Engineer: The target is Gar1, an H/ACA RNA-protein complex component from Candidatus Methanomassiliicoccus intestinalis, possibly just one domain: MKFLGTVSKINYDGKLIVRGSFAPNPRDRIVDNRNKPVGQVGRVFGPVDSPYILVRPNGKGGMLSLIGKQVYIEEVTYNAKGKRRDRRN

The starting binder is a nanobody: QVQLVESGGGLVQAGGSLRLSCAASGSTGEILIMGWYRQAPGKQRELVATIDFEGDKHYADSVKGRFTISRDNAKNTVYLQMNSLKPEDTAVYYCRHEVLYGFDVLGYWGQGTQVTVSS

Numbering each chain sequentially, without an antibody scheme, how does it sit?

Analyst: All three CDR loops meet a site made mostly of strands. The binder's Leu32, Ile33 and Val105 rest against target Phe45, while its Glu30, Asp52, Asp56 and Asp104 pair with target Lys9, Arg19 and Arg43. Every structure and outcome here is a computed estimate that experiments would have to confirm.

Engineer: The first mutant changes binder valine 105 to isoleucine, in CDR3, where valine touches target Phe45. What happens?

Analyst: It ranks better and becomes the reference. Isoleucine reaches target Arg43 as well as Phe45, so its extra carbon may help, though contacts also shift elsewhere.

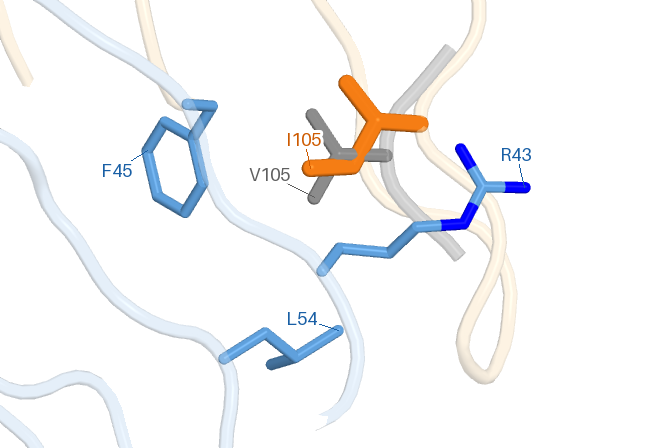
Valine 105 to isoleucine near target Arg43, Phe45 and Leu54, with the old side chain gray, the new one orange and target residues blue. Each close-up shows one of several predicted models, with close polar atoms joined by dashes; the text goes by what most predictions agree on, which may be fewer bonds.

Engineer: What about phenylalanine 103 to serine? That CDR3 ring lies against target Lys15, Leu54, Arg56 and Pro57.

Analyst: Predicted affinity is lower, so the reference stands. Serine only grazes target Lys15 and Leu54. Lysine and arginine have long hydrocarbon stems that a ring can cover, and serine is probably too small for that.

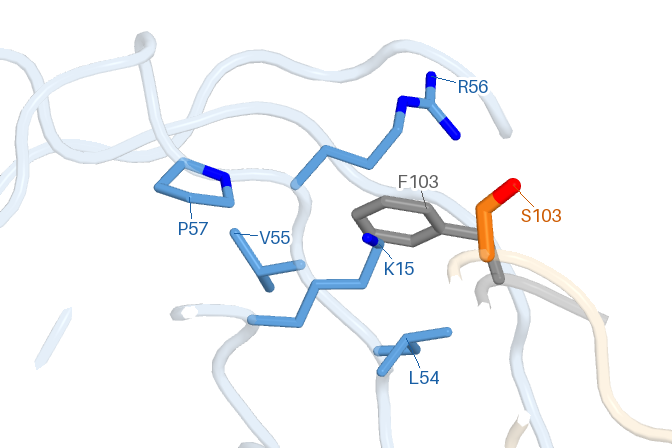
Phenylalanine 103 to serine, with target Lys15, Leu54, Arg56 and Pro57.

Engineer: In CDR2, take phenylalanine 53 to methionine with glutamate 54 to tryptophan. The ring touches target Ser8, Lys9, Ile17, Phe45 and Tyr52; the glutamate bonds to target Ser8, Tyr52 and Arg19.

Analyst: This mutant underperforms in silico and is set aside. Methionine finds no lasting contact, while tryptophan leans on target Ile17 and Tyr52 without glutamate's polar bonds. Losing the ring's packing or those bonds could each explain it.

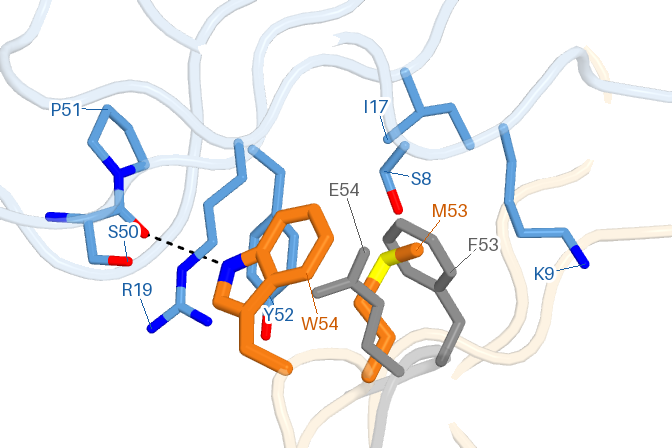
Phenylalanine 53 to methionine and glutamate 54 to tryptophan, with target Ser8, Lys9, Ile17, Arg19 and Tyr52.

Engineer: And leucine 100 to glutamate, where the CDR3 leucine contacts target Leu54?

Analyst: It is a poorer predicted binder, so leucine stays. Glutamate gains a salt bridge to target Lys15 and a hydrogen bond to Asn11, but sits near the target's negative Asp13. Binder Glu30 also loses its own bond to Asn11. Repulsion and competition may outweigh the gains.

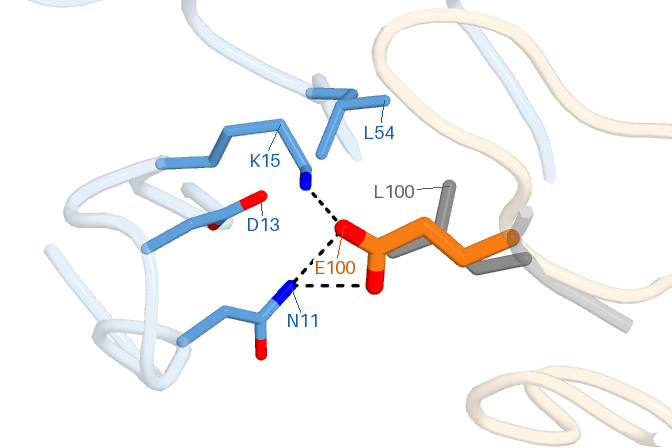
Leucine 100 to glutamate, with target Asn11, Asp13, Lys15 and Leu54.

Engineer: Suppose we pair glutamate 54 to aspartate with isoleucine 105 to valine. The glutamate bonds to target Ser8, Tyr52 and Arg19, and the isoleucine touches target Arg43 and Phe45.

Analyst: The pair outperforms the reference in silico and replaces it. Aspartate merely brushes target Ser8, while valine keeps Phe45 and hydrogen-bonds to Arg43 through its backbone. Binder Leu32, Ile33 and Leu47 gain contacts with target Ile17, Tyr52 and Pro47, respectively. This design differs from the start only by Asp54, so the shorter side chain may let the binder settle differently.

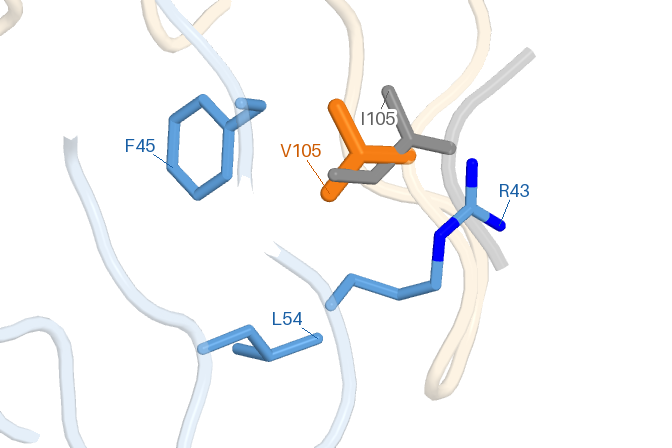
Isoleucine 105 to valine, with target Arg43, Phe45 and Leu54.

Engineer: How about leucine 32 to tyrosine with valine 105 to glutamate? Both old residues touch target Phe45; the CDR1 leucine also meets Ile17, and the valine's backbone bonds to Arg43.

Analyst: It ranks far worse and is dropped. No reliable binding arrangement emerges, so new contacts can't be read. Added bulk or charge at this nonpolar patch could be responsible.

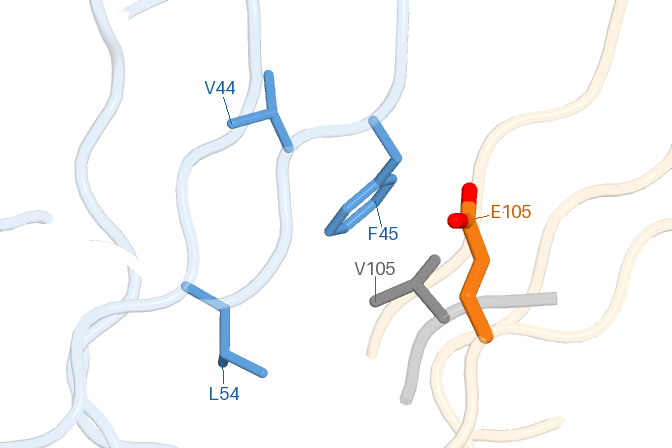
Valine 105 to glutamate, with target Val44, Phe45 and Leu54.

Engineer: Next comes phenylalanine 53 to tryptophan with glycine 102 to proline. The ring meets target Ser8, Lys9, Ile17 and Tyr52, and the CDR3 glycine's backbone bonds to target Lys15.

Analyst: Predicted affinity is essentially unchanged, and neither is adopted. Tryptophan touches the same residues and proline keeps the backbone bond, which suggests both preserve what matters there.

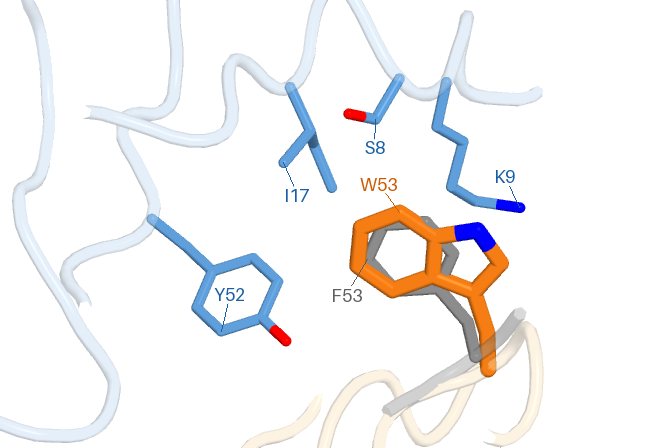
Phenylalanine 53 to tryptophan, with target Ser8, Lys9, Ile17 and Tyr52.

Engineer: What does valine 105 to isoleucine do on this reference, where valine touches target Phe45 and bonds to Arg43?

Analyst: Here it is a far poorer predicted binder, so valine stays. Isoleucine touches target Phe45 and Leu54 but lacks the Arg43 bond, and binder Glu98 loses contact with Phe45. The same replacement helps when the binder has Glu54, so its effect seems to depend on how the whole binder sits.

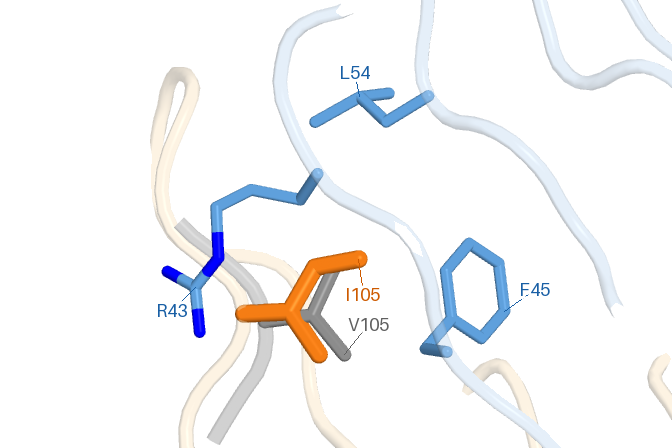
Valine 105 to isoleucine, with target Arg43, Phe45 and Leu54.

Engineer: And threonine 50 to phenylalanine, in CDR2, where threonine rests on target Pro47?

Analyst: It ranks about the same, leaving the reference in place. The ring spreads across target Pro47, Ser50 and Tyr52, but binder His58 loses its hold on target Pro47 and Asp49. The gains and losses may cancel.

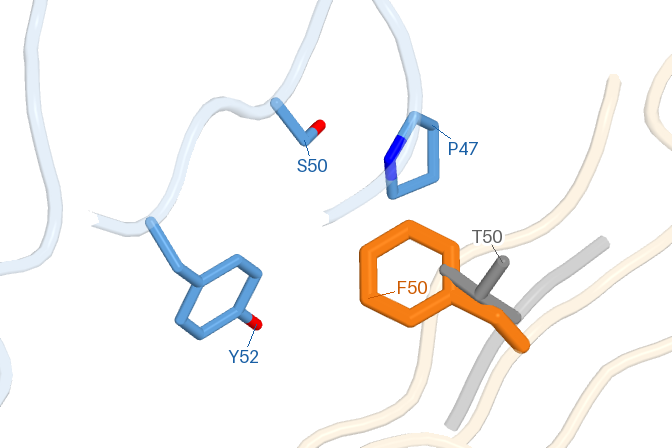
Threonine 50 to phenylalanine, with target Pro47, Ser50 and Tyr52.

Engineer: Consider histidine 58 to asparagine with valine 105 to isoleucine. The CDR2 histidine touches target Pro47 and Ser50 and hydrogen-bonds to Asp49; the valine engages target Arg43 and Phe45.

Analyst: Predicted affinity is much lower, with no dependable model of the complex, and the mutant is discarded. Isoleucine alone already does badly on this reference, so asparagine's share is unknown.

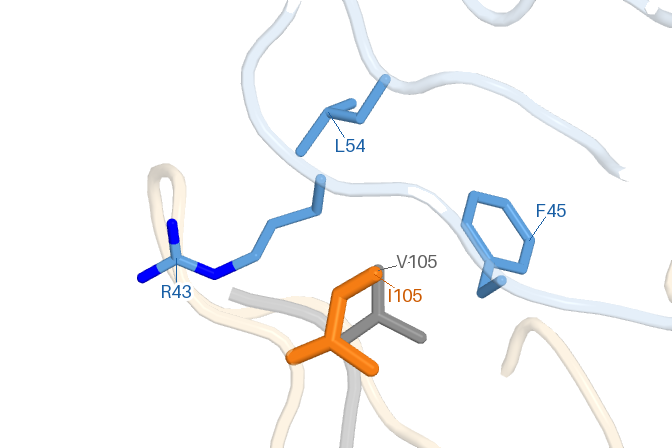
Valine 105 to isoleucine, with target Arg43, Phe45 and Leu54.

Engineer: What of aspartate 54 to tyrosine with phenylalanine 103 to tryptophan? The aspartate hardly reaches target Ser8, and the phenylalanine lies on target Lys15 and Arg56.

Analyst: This is a better predicted binder and the new reference. Tyrosine hydrogen-bonds to the backbone of target Ser8 and rests against Lys9, while tryptophan extends to target Pro57. Both plausibly cover more surface, but their contributions can't be separated.

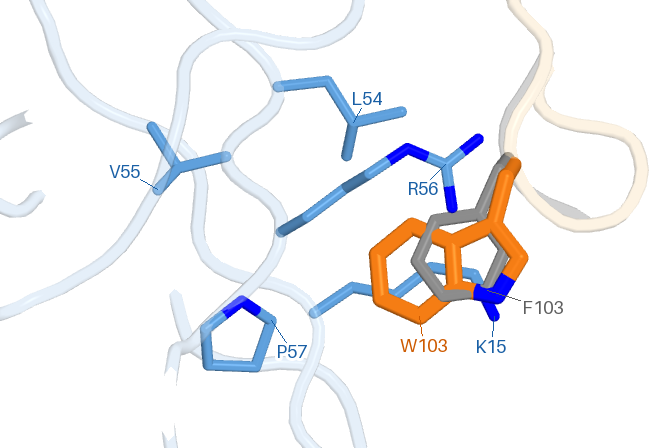
Phenylalanine 103 to tryptophan, with target Lys15, Leu54, Arg56 and Pro57.

Engineer: Now methionine 34 to lysine in CDR1, with leucine 106 to valine in CDR3. Neither old residue touches the target consistently.

Analyst: The ranking hardly moves, and the reference is kept. Neither new side chain engages the target either, which probably explains it.

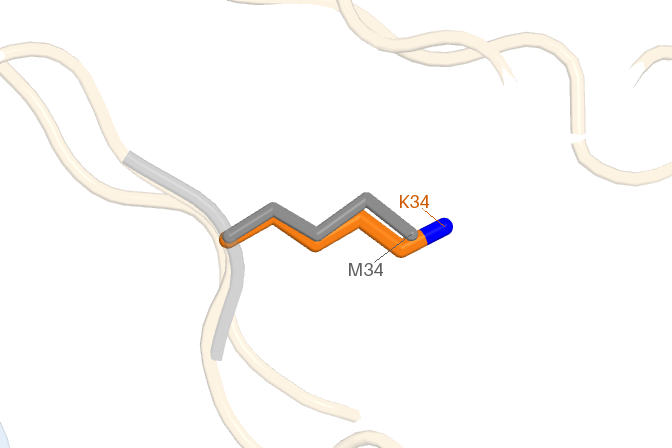
Methionine 34 to lysine, with no target residue near enough to draw.

Engineer: How does tyrosine 101 to glutamate fare alongside valine 105 to isoleucine? The CDR3 tyrosine has no stable target contact, and the valine touches target Arg43 and Phe45.

Analyst: It underperforms heavily in silico and isn't kept. Glutamate also stays clear of the target, and isoleucine has valine's partners. Binder His58 loses its bond to target Asp49, and Trp103 trades target Pro57 for Leu54, but these shifts don't readily explain so large a drop.

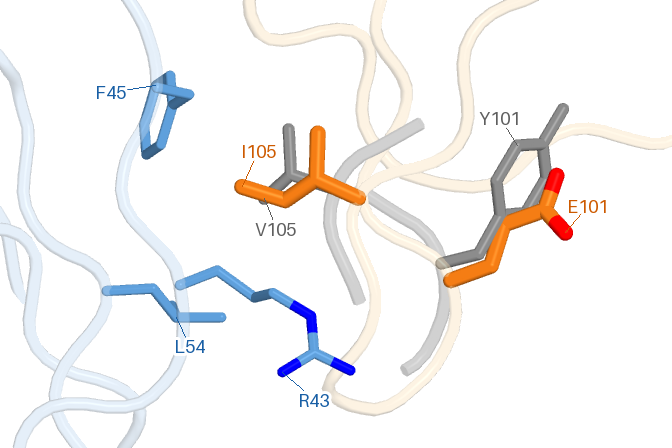
Tyrosine 101 to glutamate and valine 105 to isoleucine, with target Arg43, Phe45 and Leu54.

Engineer: What about tyrosine 54 to methionine alone, given tyrosine's bond to target Ser8 and contact with Lys9?

Analyst: That ranks much worse, so tyrosine remains. Methionine only skims target Ser8 and Tyr52, and several contacts elsewhere disappear. Tyrosine's ring and hydrogen bond probably matter in this design, though the earlier aspartate manages with little contact, so they aren't a universal requirement.

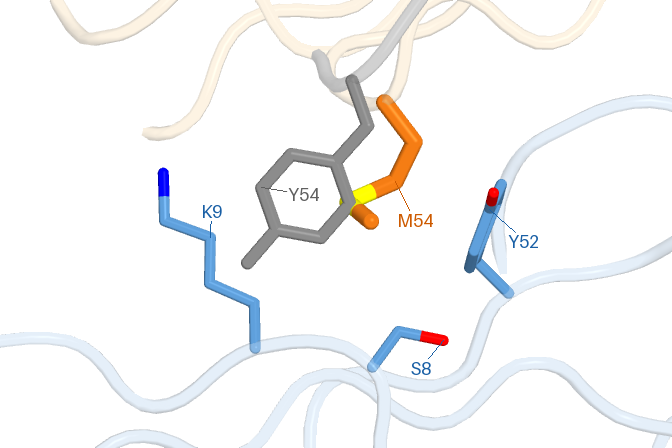
Tyrosine 54 to methionine, with target Ser8, Lys9 and Tyr52.

Engineer: Take histidine 58 to tyrosine with glycine 102 to aspartate. The histidine engages target Pro47, Asp49 and Ser50, and the glycine's backbone bonds to target Lys15.

Analyst: It performs about equally in silico, so the reference holds. Tyrosine keeps the packing and the Asp49 bond, apparently standing in as another polar ring. Aspartate keeps the backbone bond without adding a salt bridge.

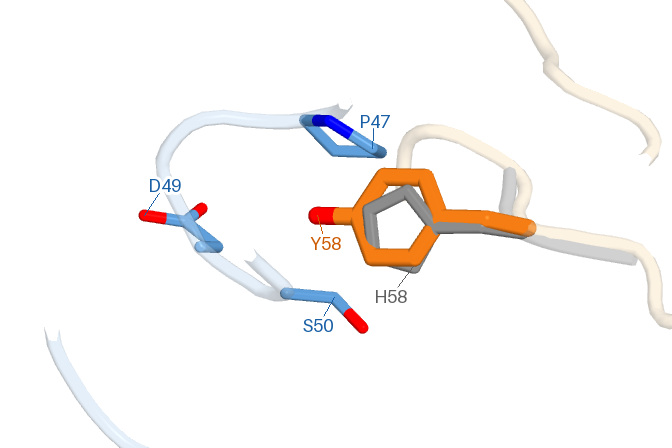
Histidine 58 to tyrosine, with target Pro47, Asp49 and Ser50.

Engineer: And leucine 32 to methionine with phenylalanine 53 to tyrosine? The leucine touches target Ile17 and Phe45, the phenylalanine target Lys9, Ile17 and Tyr52.

Analyst: Predicted affinity is far lower, and neither replacement is retained. Methionine keeps leucine's partners. Tyrosine keeps target Lys9 and hydrogen-bonds to Ser8, but leaves Ile17 and Tyr52. Its hydroxyl may draw the ring out of place, although methionine could also contribute.

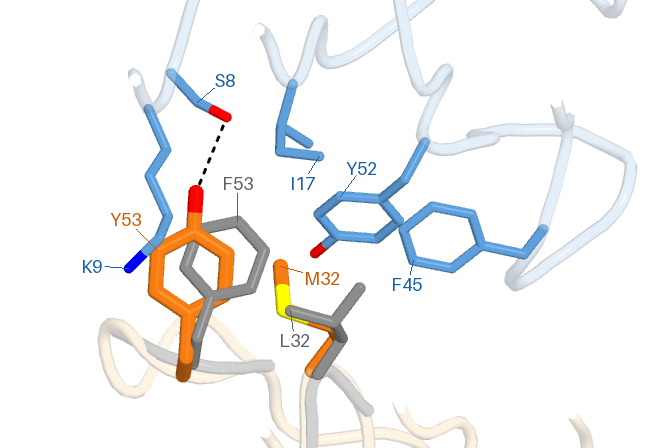
Leucine 32 to methionine and phenylalanine 53 to tyrosine, with target Ser8, Lys9, Ile17, Phe45 and Tyr52.

Engineer: Which design comes out best overall?

Analyst: The one that differs from the start by glutamate 54 to tyrosine and phenylalanine 103 to tryptophan. It ranks far better than the start, with moderate confidence in its modelled interface: QVQLVESGGGLVQAGGSLRLSCAASGSTGEILIMGWYRQAPGKQRELVATIDFYGDKHYADSVKGRFTISRDNAKNTVYLQMNSLKPEDTAVYYCRHEVLYGWDVLGYWGQGTQVTVSS

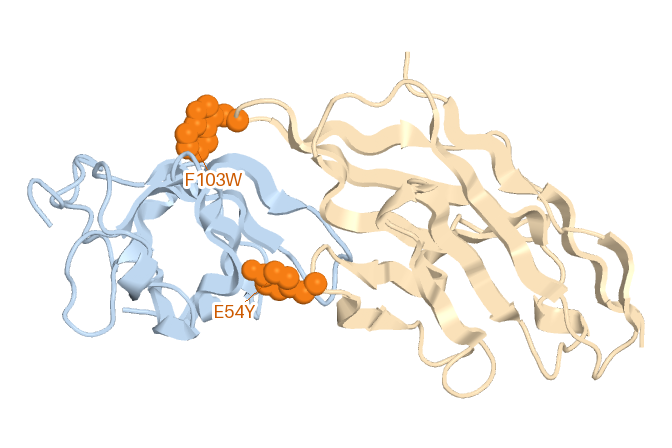
The final complex, target pale blue and binder pale orange, with side chains that differ from the start as orange spheres.

Engineer: So what does this target want from a binder?

Analyst: The predictions favor nonpolar cover over target Ile17, Phe45 and Leu54, supplied by binder Leu32, Ile33, Phe53, Leu100 and Val105. They favor a large aromatic at binder position 103, across target Lys15, Arg56 and Pro57, and tyrosine at 54, beside target Ser8 and Lys9. Position 53 appears to suit phenylalanine or tryptophan, and 58 a polar ring that bonds to target Asp49. Position 102 bonds through its backbone and tolerates different side chains. The binder's acidic Glu30, Asp52, Asp56 and Asp104 pair with target Lys9, Arg19 and Arg43 in the final model, though none is varied.

The predictions argue against serine at binder position 103, methionine at 54 and an acid at 100, near target Asp13. Valine is the safer choice at 105, since every mutant adding isoleucine there after Glu54 is gone ranks far worse. Methionine or tyrosine at 53, either of those at 32, and glutamate at 105 also warrant caution, though each appears only alongside another replacement.